The target is the NTR domain of mouse metalloproteinase inhibitor 1. The site combines the domain's N-terminus with neighbouring loops and strands, and the binder is a nanobody. Structures here are modelled, so every effect on binding is a prediction rather than a measurement.

Target sequence: CSCAPPHPQTAFCNSDLVIRAKFMGSPEINETTLYQRYKIKMTKMLKGFKAVGNAADIRYAYTPVMESLCGYAHKSQNRSEEFLITGRLRNGNLHISACSFLVPWRTLSPAQQRAFSKTYSAGC

Starting nanobody: QLQLVESGGGLVQAGGSMRLSCAASRNIINFAVGWHRQAPGKQRELVAKIEDTTTYYADSVKGRFTISRDNTKNTVYLQMNSLKVEDTAVYYCAAFDRDTFEAYWGQGTQVTVSS

Predicted starting complex, target first:
């Protein structure tokens, strides 16, 4: 998959959902659709309230199985680690890819953490 | 929605050539597009892909297969030369929309290489 990582501001603005969440294990593969889904535990929604509602609980992140179709492959085995996840909504489901801005929350600077929490929304 | 329709498959003798076509129902300029294949009892595997002008080929087909794209016809081609019995499979066209994160598959076309 050939894509450049997006600028954080651009990623926030172009995504339907921006959340903080933990990955809860190996993905479930659907061999018919060739999508897989990671079970996630969302800890905070930063964008997407109008599309899914304030009470929504995003439990899965869907991605193609195959890397050739830009499927995201989660590498960390640390189920306690919180990630910033950006993605698109399709039929109410969160879709992510290798092209998503998707990084451990701890790797963001304090300024970037504040920006994802409040200031990026003003710059769309 | 995007529809993909493969054509050009069939029976060919080893050492022969065949060209597959994948016609898309709309513009796929910004898509990652590729050919995959699945032999009986095996997992589906990438054969070749094209993103913009960049191409990739699986080692097993490198030098024998060529992927190309005609954006005016919304069509992607796979030229297969020096075919081997091991190339026998159902060949699938696939496309990924890099904007919406949606993947699309064709129905597949059978390629059978006889010795």
């Amino acid at each position: 998959c050939s894509c450049a990582p997006p600028h954080p501001q651009t990623a926030f603005c172009n995504s339907d959902l921006v959340i903080r969440a933990k990955f809860m294990g190996s993905p479930e593969i659907n061999e018919t659709t060739l999508y897989q889904r990671y079970k996630i535990k969302m800890t905070k929604m930063l964008k997407g309230f109008k599309a899914v509602g304030n009470a929504a609980d995003i439990r899965y992140a869907y991605t193609p199985v195959m890397e050739s179709l830009c499927g995201y492959a989660h590498k960390s085995q640390n189920r306690s680690e919180e990630f910033l996840i950006t993605g698109r909504l399709r039929n109410g489901n969160l879709h992510i890819s290798a092209c998503s801005f998707l990084v451990p929350w701890r790797t963001l600077s304090p300024a970037q953490q504040r920006a994802f929490s409040k200031t990026y929304s003003a710059g769309c | 929605q995007l529809q993909l329709v493969e054509s050009g498959g069939g029976l060919v003798q080893a050492g022969g050539s065949m060209r597959l076509s994948c016609a898309a129902s709309r513009n796929i300029i910004n898509f990652a597009v590729g050919w995959h294949r699945q032999a009986p009892g095996k997992q589906r595997e990438l054969v070749a892909k094209i993103e913009d002008t960049t191409t990739y080929y699986a080692d097993s087909v490198k030098g024998r297969f060529t992927i190309s794209r005609d954006n005016t016809k919304n069509t992607v081609y796979l030229q297969m030369n020096s075919l081997k019995v091991e190339d026998t499979a159902v060949y699938y066209c696939a496309a990924f929309d890099r904007d919406t994160f949606e993947a699309y598959w064709g129905q597949g076309t059978q390629v059978t290489v006889s010795s």

Numbering is sequential along each chain, not by antibody convention. Each variant is made from the best design so far, called the reference.

The first variant combines F96E and T100W in CDR3. Binder Phe96 rests against target Pro64, Leu69, Cys70 and Ser97, while Thr100 grazes target Arg88. The binder bearing both is predicted to underperform the reference by far. No reliable pose emerges. A carboxylate probably suits this largely nonpolar patch poorly, though neither replacement is isolated.

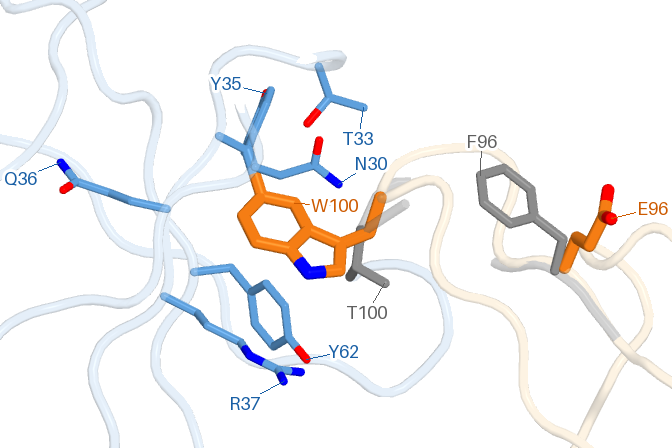
F96E and T100W are overlaid on the new pose near target Tyr35 and Tyr62, with old side chains gray, new ones orange and target residues blue. In every panel, a dashed line is a polar contact in that particular model; the description keeps to bonds found in a majority of the models.

F101S and E102W replace a ring lying against target Arg88, His95, Ile96, Ser97 and Ser100, and a glutamate salt-bridged to target Arg90. Benchmarked against the reference, this variant ranks far lower for predicted binding. Its placement is uncertain, plausibly through loss of the aromatic packing, the charge pair or both.

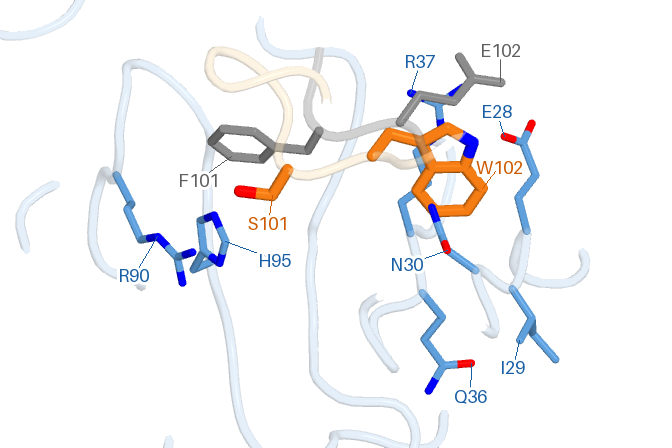
F101S and E102W are overlaid on the new pose near target Arg37, Arg90 and His95.

F96W enlarges the ring beside target Leu69, and R98S shortens a residue that hydrogen-bonds to the target Ser2 backbone. The bottom line is much poorer predicted binding. The model finds no dependable arrangement; the indole may fit poorly, or serine may fall short of the target.

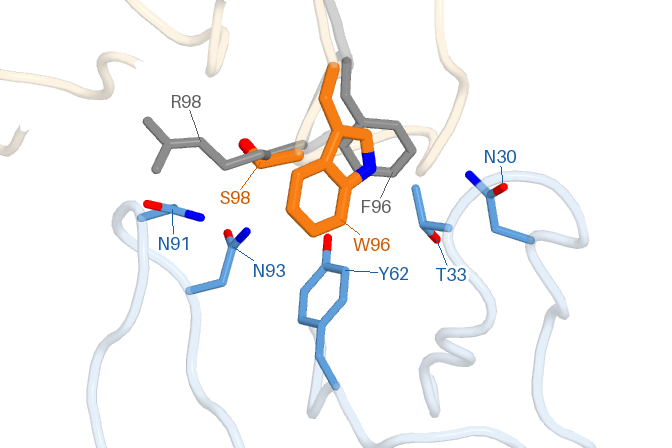
F96W and R98S are overlaid on the new pose near target Thr33 and Tyr62.

D99R changes a residue whose backbone hydrogen-bonds to target Arg88, and F101H changes the ring beside that arginine. The binder bearing them is predicted to underperform the reference. Arg99 makes no lasting contact. His101 meets target Ser97, Cys99 and Ser100, hydrogen-bonding to the last, but leaves Arg88, His95 and Ile96. Binder Glu51 also loosens its hold on the target's N-terminus. The smaller, more polar ring may fill its site less well.

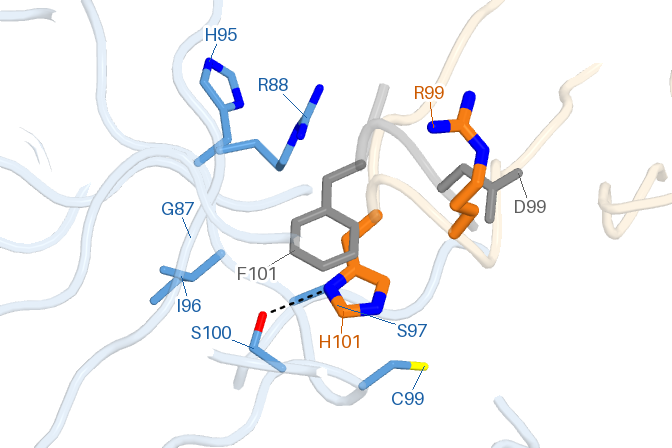
D99R and F101H are shown with target Arg88, Ser97 and Ser100.

A94L and E102Y alter an alanine touching target Leu69 and the glutamate paired with target Arg90. Against the reference, the variant ranks far lower for computed binding. It has no well-defined pose. Crowding by leucine and loss of the salt bridge are both plausible causes.

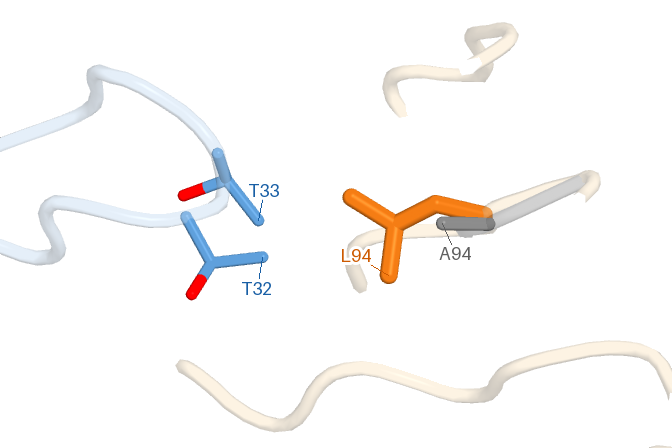
A94L is overlaid on the new pose near target Thr32 and Thr33.

A94L is next paired with F101W, enlarging the residues that face target Leu69 and His95, respectively. The net result is much poorer predicted binding, with the complex unresolved. Since both Leu94 variants fare badly, limited room at binder position 94 is a reasonable inference.

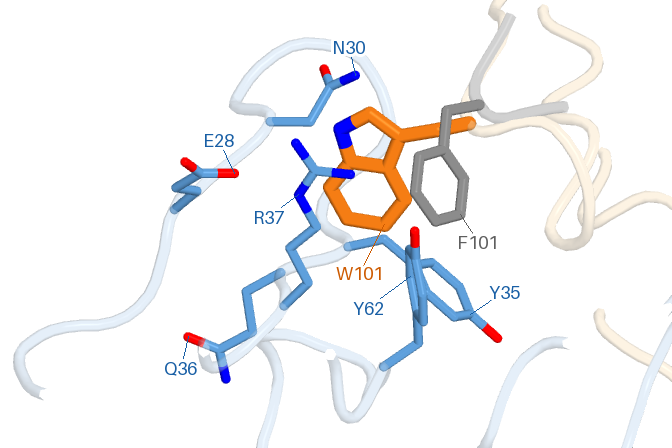
F101W is overlaid on the new pose near target Tyr35, Arg37 and Tyr62.

D52G removes a CDR2 side chain with no stable target contact, and F101Y adds a hydroxyl to the ring beside target Arg88 and His95. The binder bearing these is predicted to outperform the reference, and both are carried forward. Tyr101 keeps the packing against target Arg88, His95, Ile96 and Ser97. Binder Ala103 gains contact with target Pro64, while binder Glu51 and Phe96 lose some packing. Tyrosine may suit this partly polar site, although glycine could also help by relaxing CDR2.

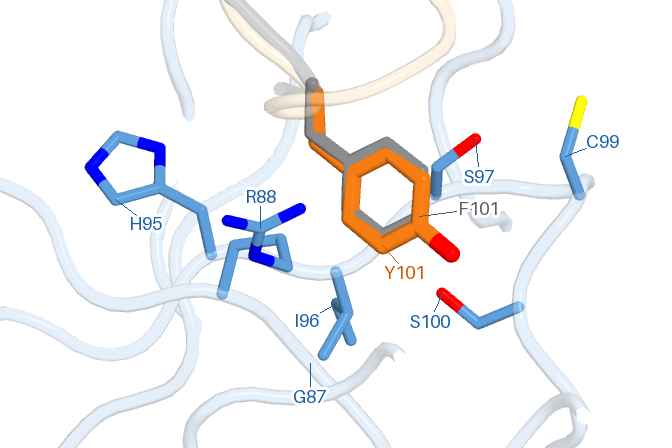
F101Y is shown with target Arg88, His95, Ile96 and Ser97.

R98Y and Y101W replace an arginine now just brushing target Ser2 and the tyrosine beside target His95. Compared with the reference, the variant ranks about equally for predicted binding and is not retained. Tyr98 hydrogen-bonds to the target Ser2 backbone and lies against target Cys3, Cys70 and Cys99. Trp101 extends to target Thr86 and Gly87 but leaves His95. Large rings appear tolerated here, yet the added contact brings no evident gain.

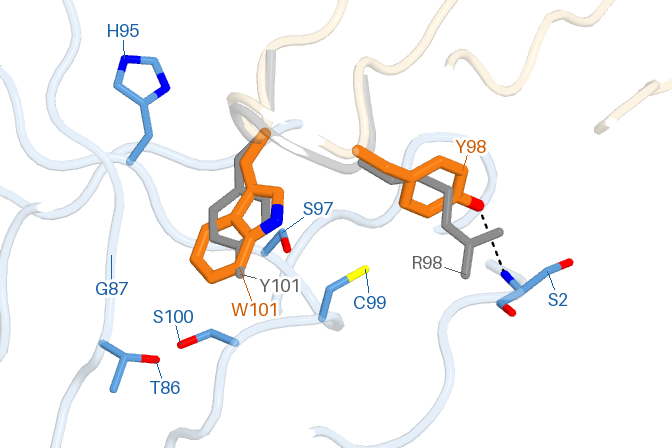
R98Y and Y101W are shown with target Ser2, Thr86, Gly87 and Cys99.

D99E lengthens the residue bonded through its backbone to target Arg88. It comes with A103Y, at an alanine that touches target Pro64 and Leu69 and makes a backbone hydrogen bond to target Tyr35. The upshot is much poorer predicted binding. No trustworthy pose is found, perhaps because tyrosine overfills the space around the alanine.

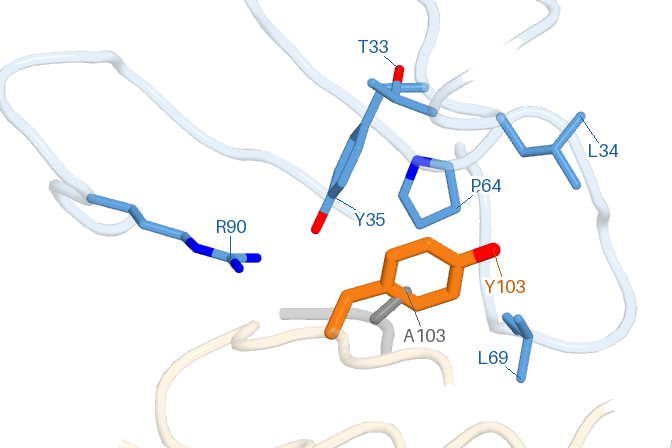
A103Y is shown with target Tyr35, Pro64 and Leu69.

A32V enlarges a CDR1 residue lacking steady target contact, while D99R reverses the charge near target Arg88. The binder bearing both is predicted to outperform the reference and takes its place. Val32 lightly touches target Ser68 and Cys70, and Arg99 keeps the backbone bond. Binder Glu51 regains packing against target Ser2. Valine may fill a small gap, but credit cannot be assigned. The result suggests that histidine was the liability in the earlier D99R variant.

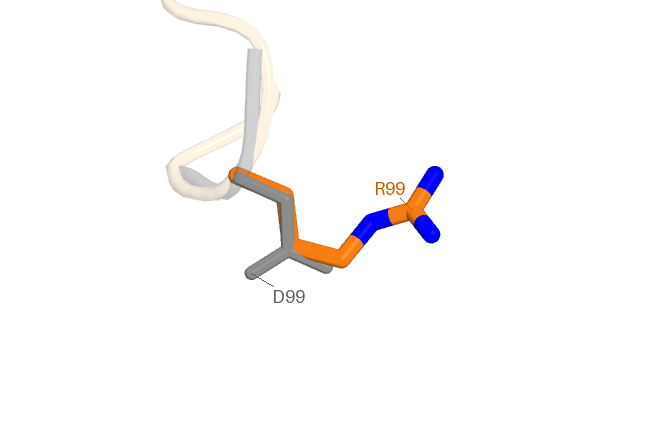
D99R is shown with no target residue close enough to be drawn.

T53G trims a CDR2 residue without persistent target contact, and R98K changes the partner of the target Ser2 backbone. Benchmarked against the reference, this variant ranks higher for predicted binding, and both replacements are kept. Lys98 makes the same hydrogen bond and Gly53 gains no contact, so the contacts do not explain the improvement.

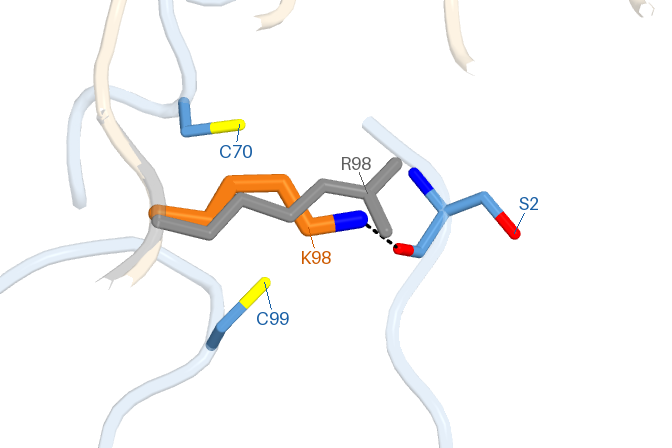
R98K is shown with target Ser2, Cys70 and Cys99.

E51Q neutralizes a glutamate that touches target Cys1 and hydrogen-bonds to the Ser2 backbone, while A103E adds charge at the alanine bonded to target Tyr35. The bottom line is much poorer predicted binding, without a settled pose. Possible reasons are lost attraction to the target's N-terminal amine and a carboxylate placed among nonpolar residues.

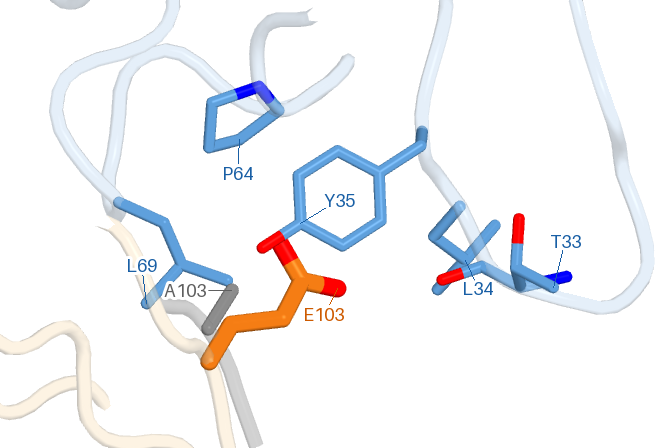
A103E is shown with target Leu34, Tyr35, Pro64 and Leu69.

Y101H replaces the tyrosine, which now also hydrogen-bonds to target Ser100, and A103F replaces the alanine beside target Tyr35. The binder bearing them is predicted to fall far below the reference. Its orientation is undetermined. Both replacements echo earlier setbacks, so reduced packing at 101 and crowding at 103 may each contribute.

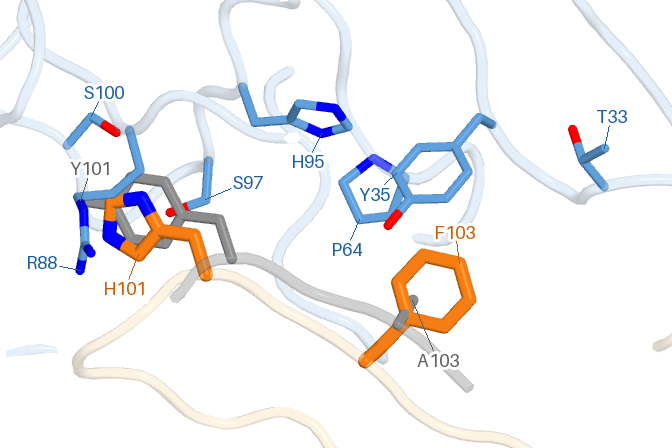
Y101H and A103F are shown with target Tyr35, Pro64, Arg88 and His95.

T100E and A103R put charges in place of the threonine skimming target Arg88 and the alanine bonded to target Tyr35. Relative to the reference, the variant ranks far lower for modelled binding. No credible complex forms in the model, consistent with poor tolerance of bulk or charge at 103, although Glu100 may share responsibility.

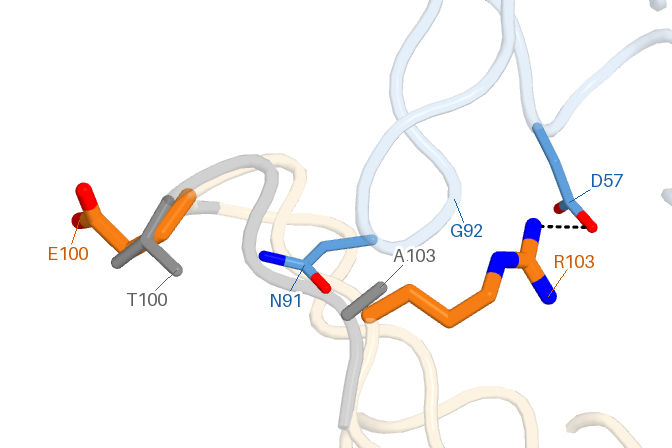
T100E and A103R are overlaid on the new pose near target Asp57, Asn91 and Gly92.

K49T shortens a CDR2 lysine in marginal contact with target Cys1 and Ser68, and A103M lengthens the alanine beside target Tyr35. The net result is poorer predicted binding, so the reference stands. Met103 keeps the backbone bond and packs against target Leu34, Tyr35, Pro64 and Leu69, while Thr49 only grazes target Ser68. Flexible methionine may fit more easily than a ring or a charge, but strain there or loss of the lysine could outweigh its added packing.

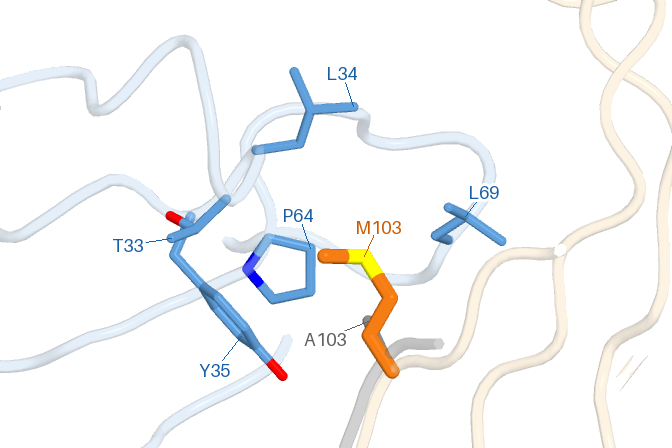
A103M is shown with target Leu34, Tyr35, Pro64 and Leu69.

The best design carries A32V, D52G, T53G, R98K, D99R and F101Y. It ranks far above the start for predicted binding, and its interface is modelled with confidence.

Final nanobody: QLQLVESGGGLVQAGGSMRLSCAASRNIINFVVGWHRQAPGKQRELVAKIEGGTTYYADSVKGRFTISRDNTKNTVYLQMNSLKVEDTAVYYCAAFDKRTYEAYWGQGTQVTVSS

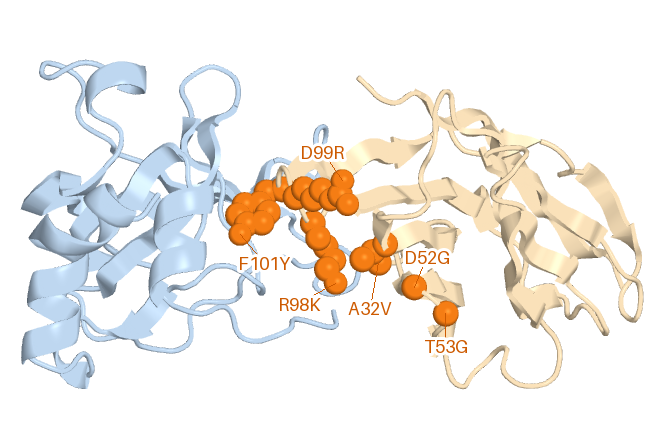
The final complex is shown with the target pale blue, the binder pale orange and side chains that differ from the start as orange spheres.

The predictions favor a binder that covers the target's nonpolar Leu34, Met66, Pro64 and Leu69 surface, using Ala94 and Phe96 together with framework His36 and Trp105. Binder position 101 calls for a sizeable aromatic ring against target Arg88, Ile96 and Ser97: tyrosine appears in the best design, and tryptophan seems tolerated. At the target's N-terminus, binder Glu51 and Lys98 hydrogen-bond to the backbone, while a small residue at binder position 103 preserves the backbone bond to target Tyr35. Binder Val32, Gly52, Gly53 and Arg99 accompany predicted gains, though their separate roles are unknown.

The predictions disfavor leucine at 94, glutamate or tryptophan at 96, serine or histidine at 101, aromatics in place of Glu102 and, most consistently, larger residues at 103. Because all replacements come in pairs, each preference remains an inference, and added contact alone does not ensure better predicted binding.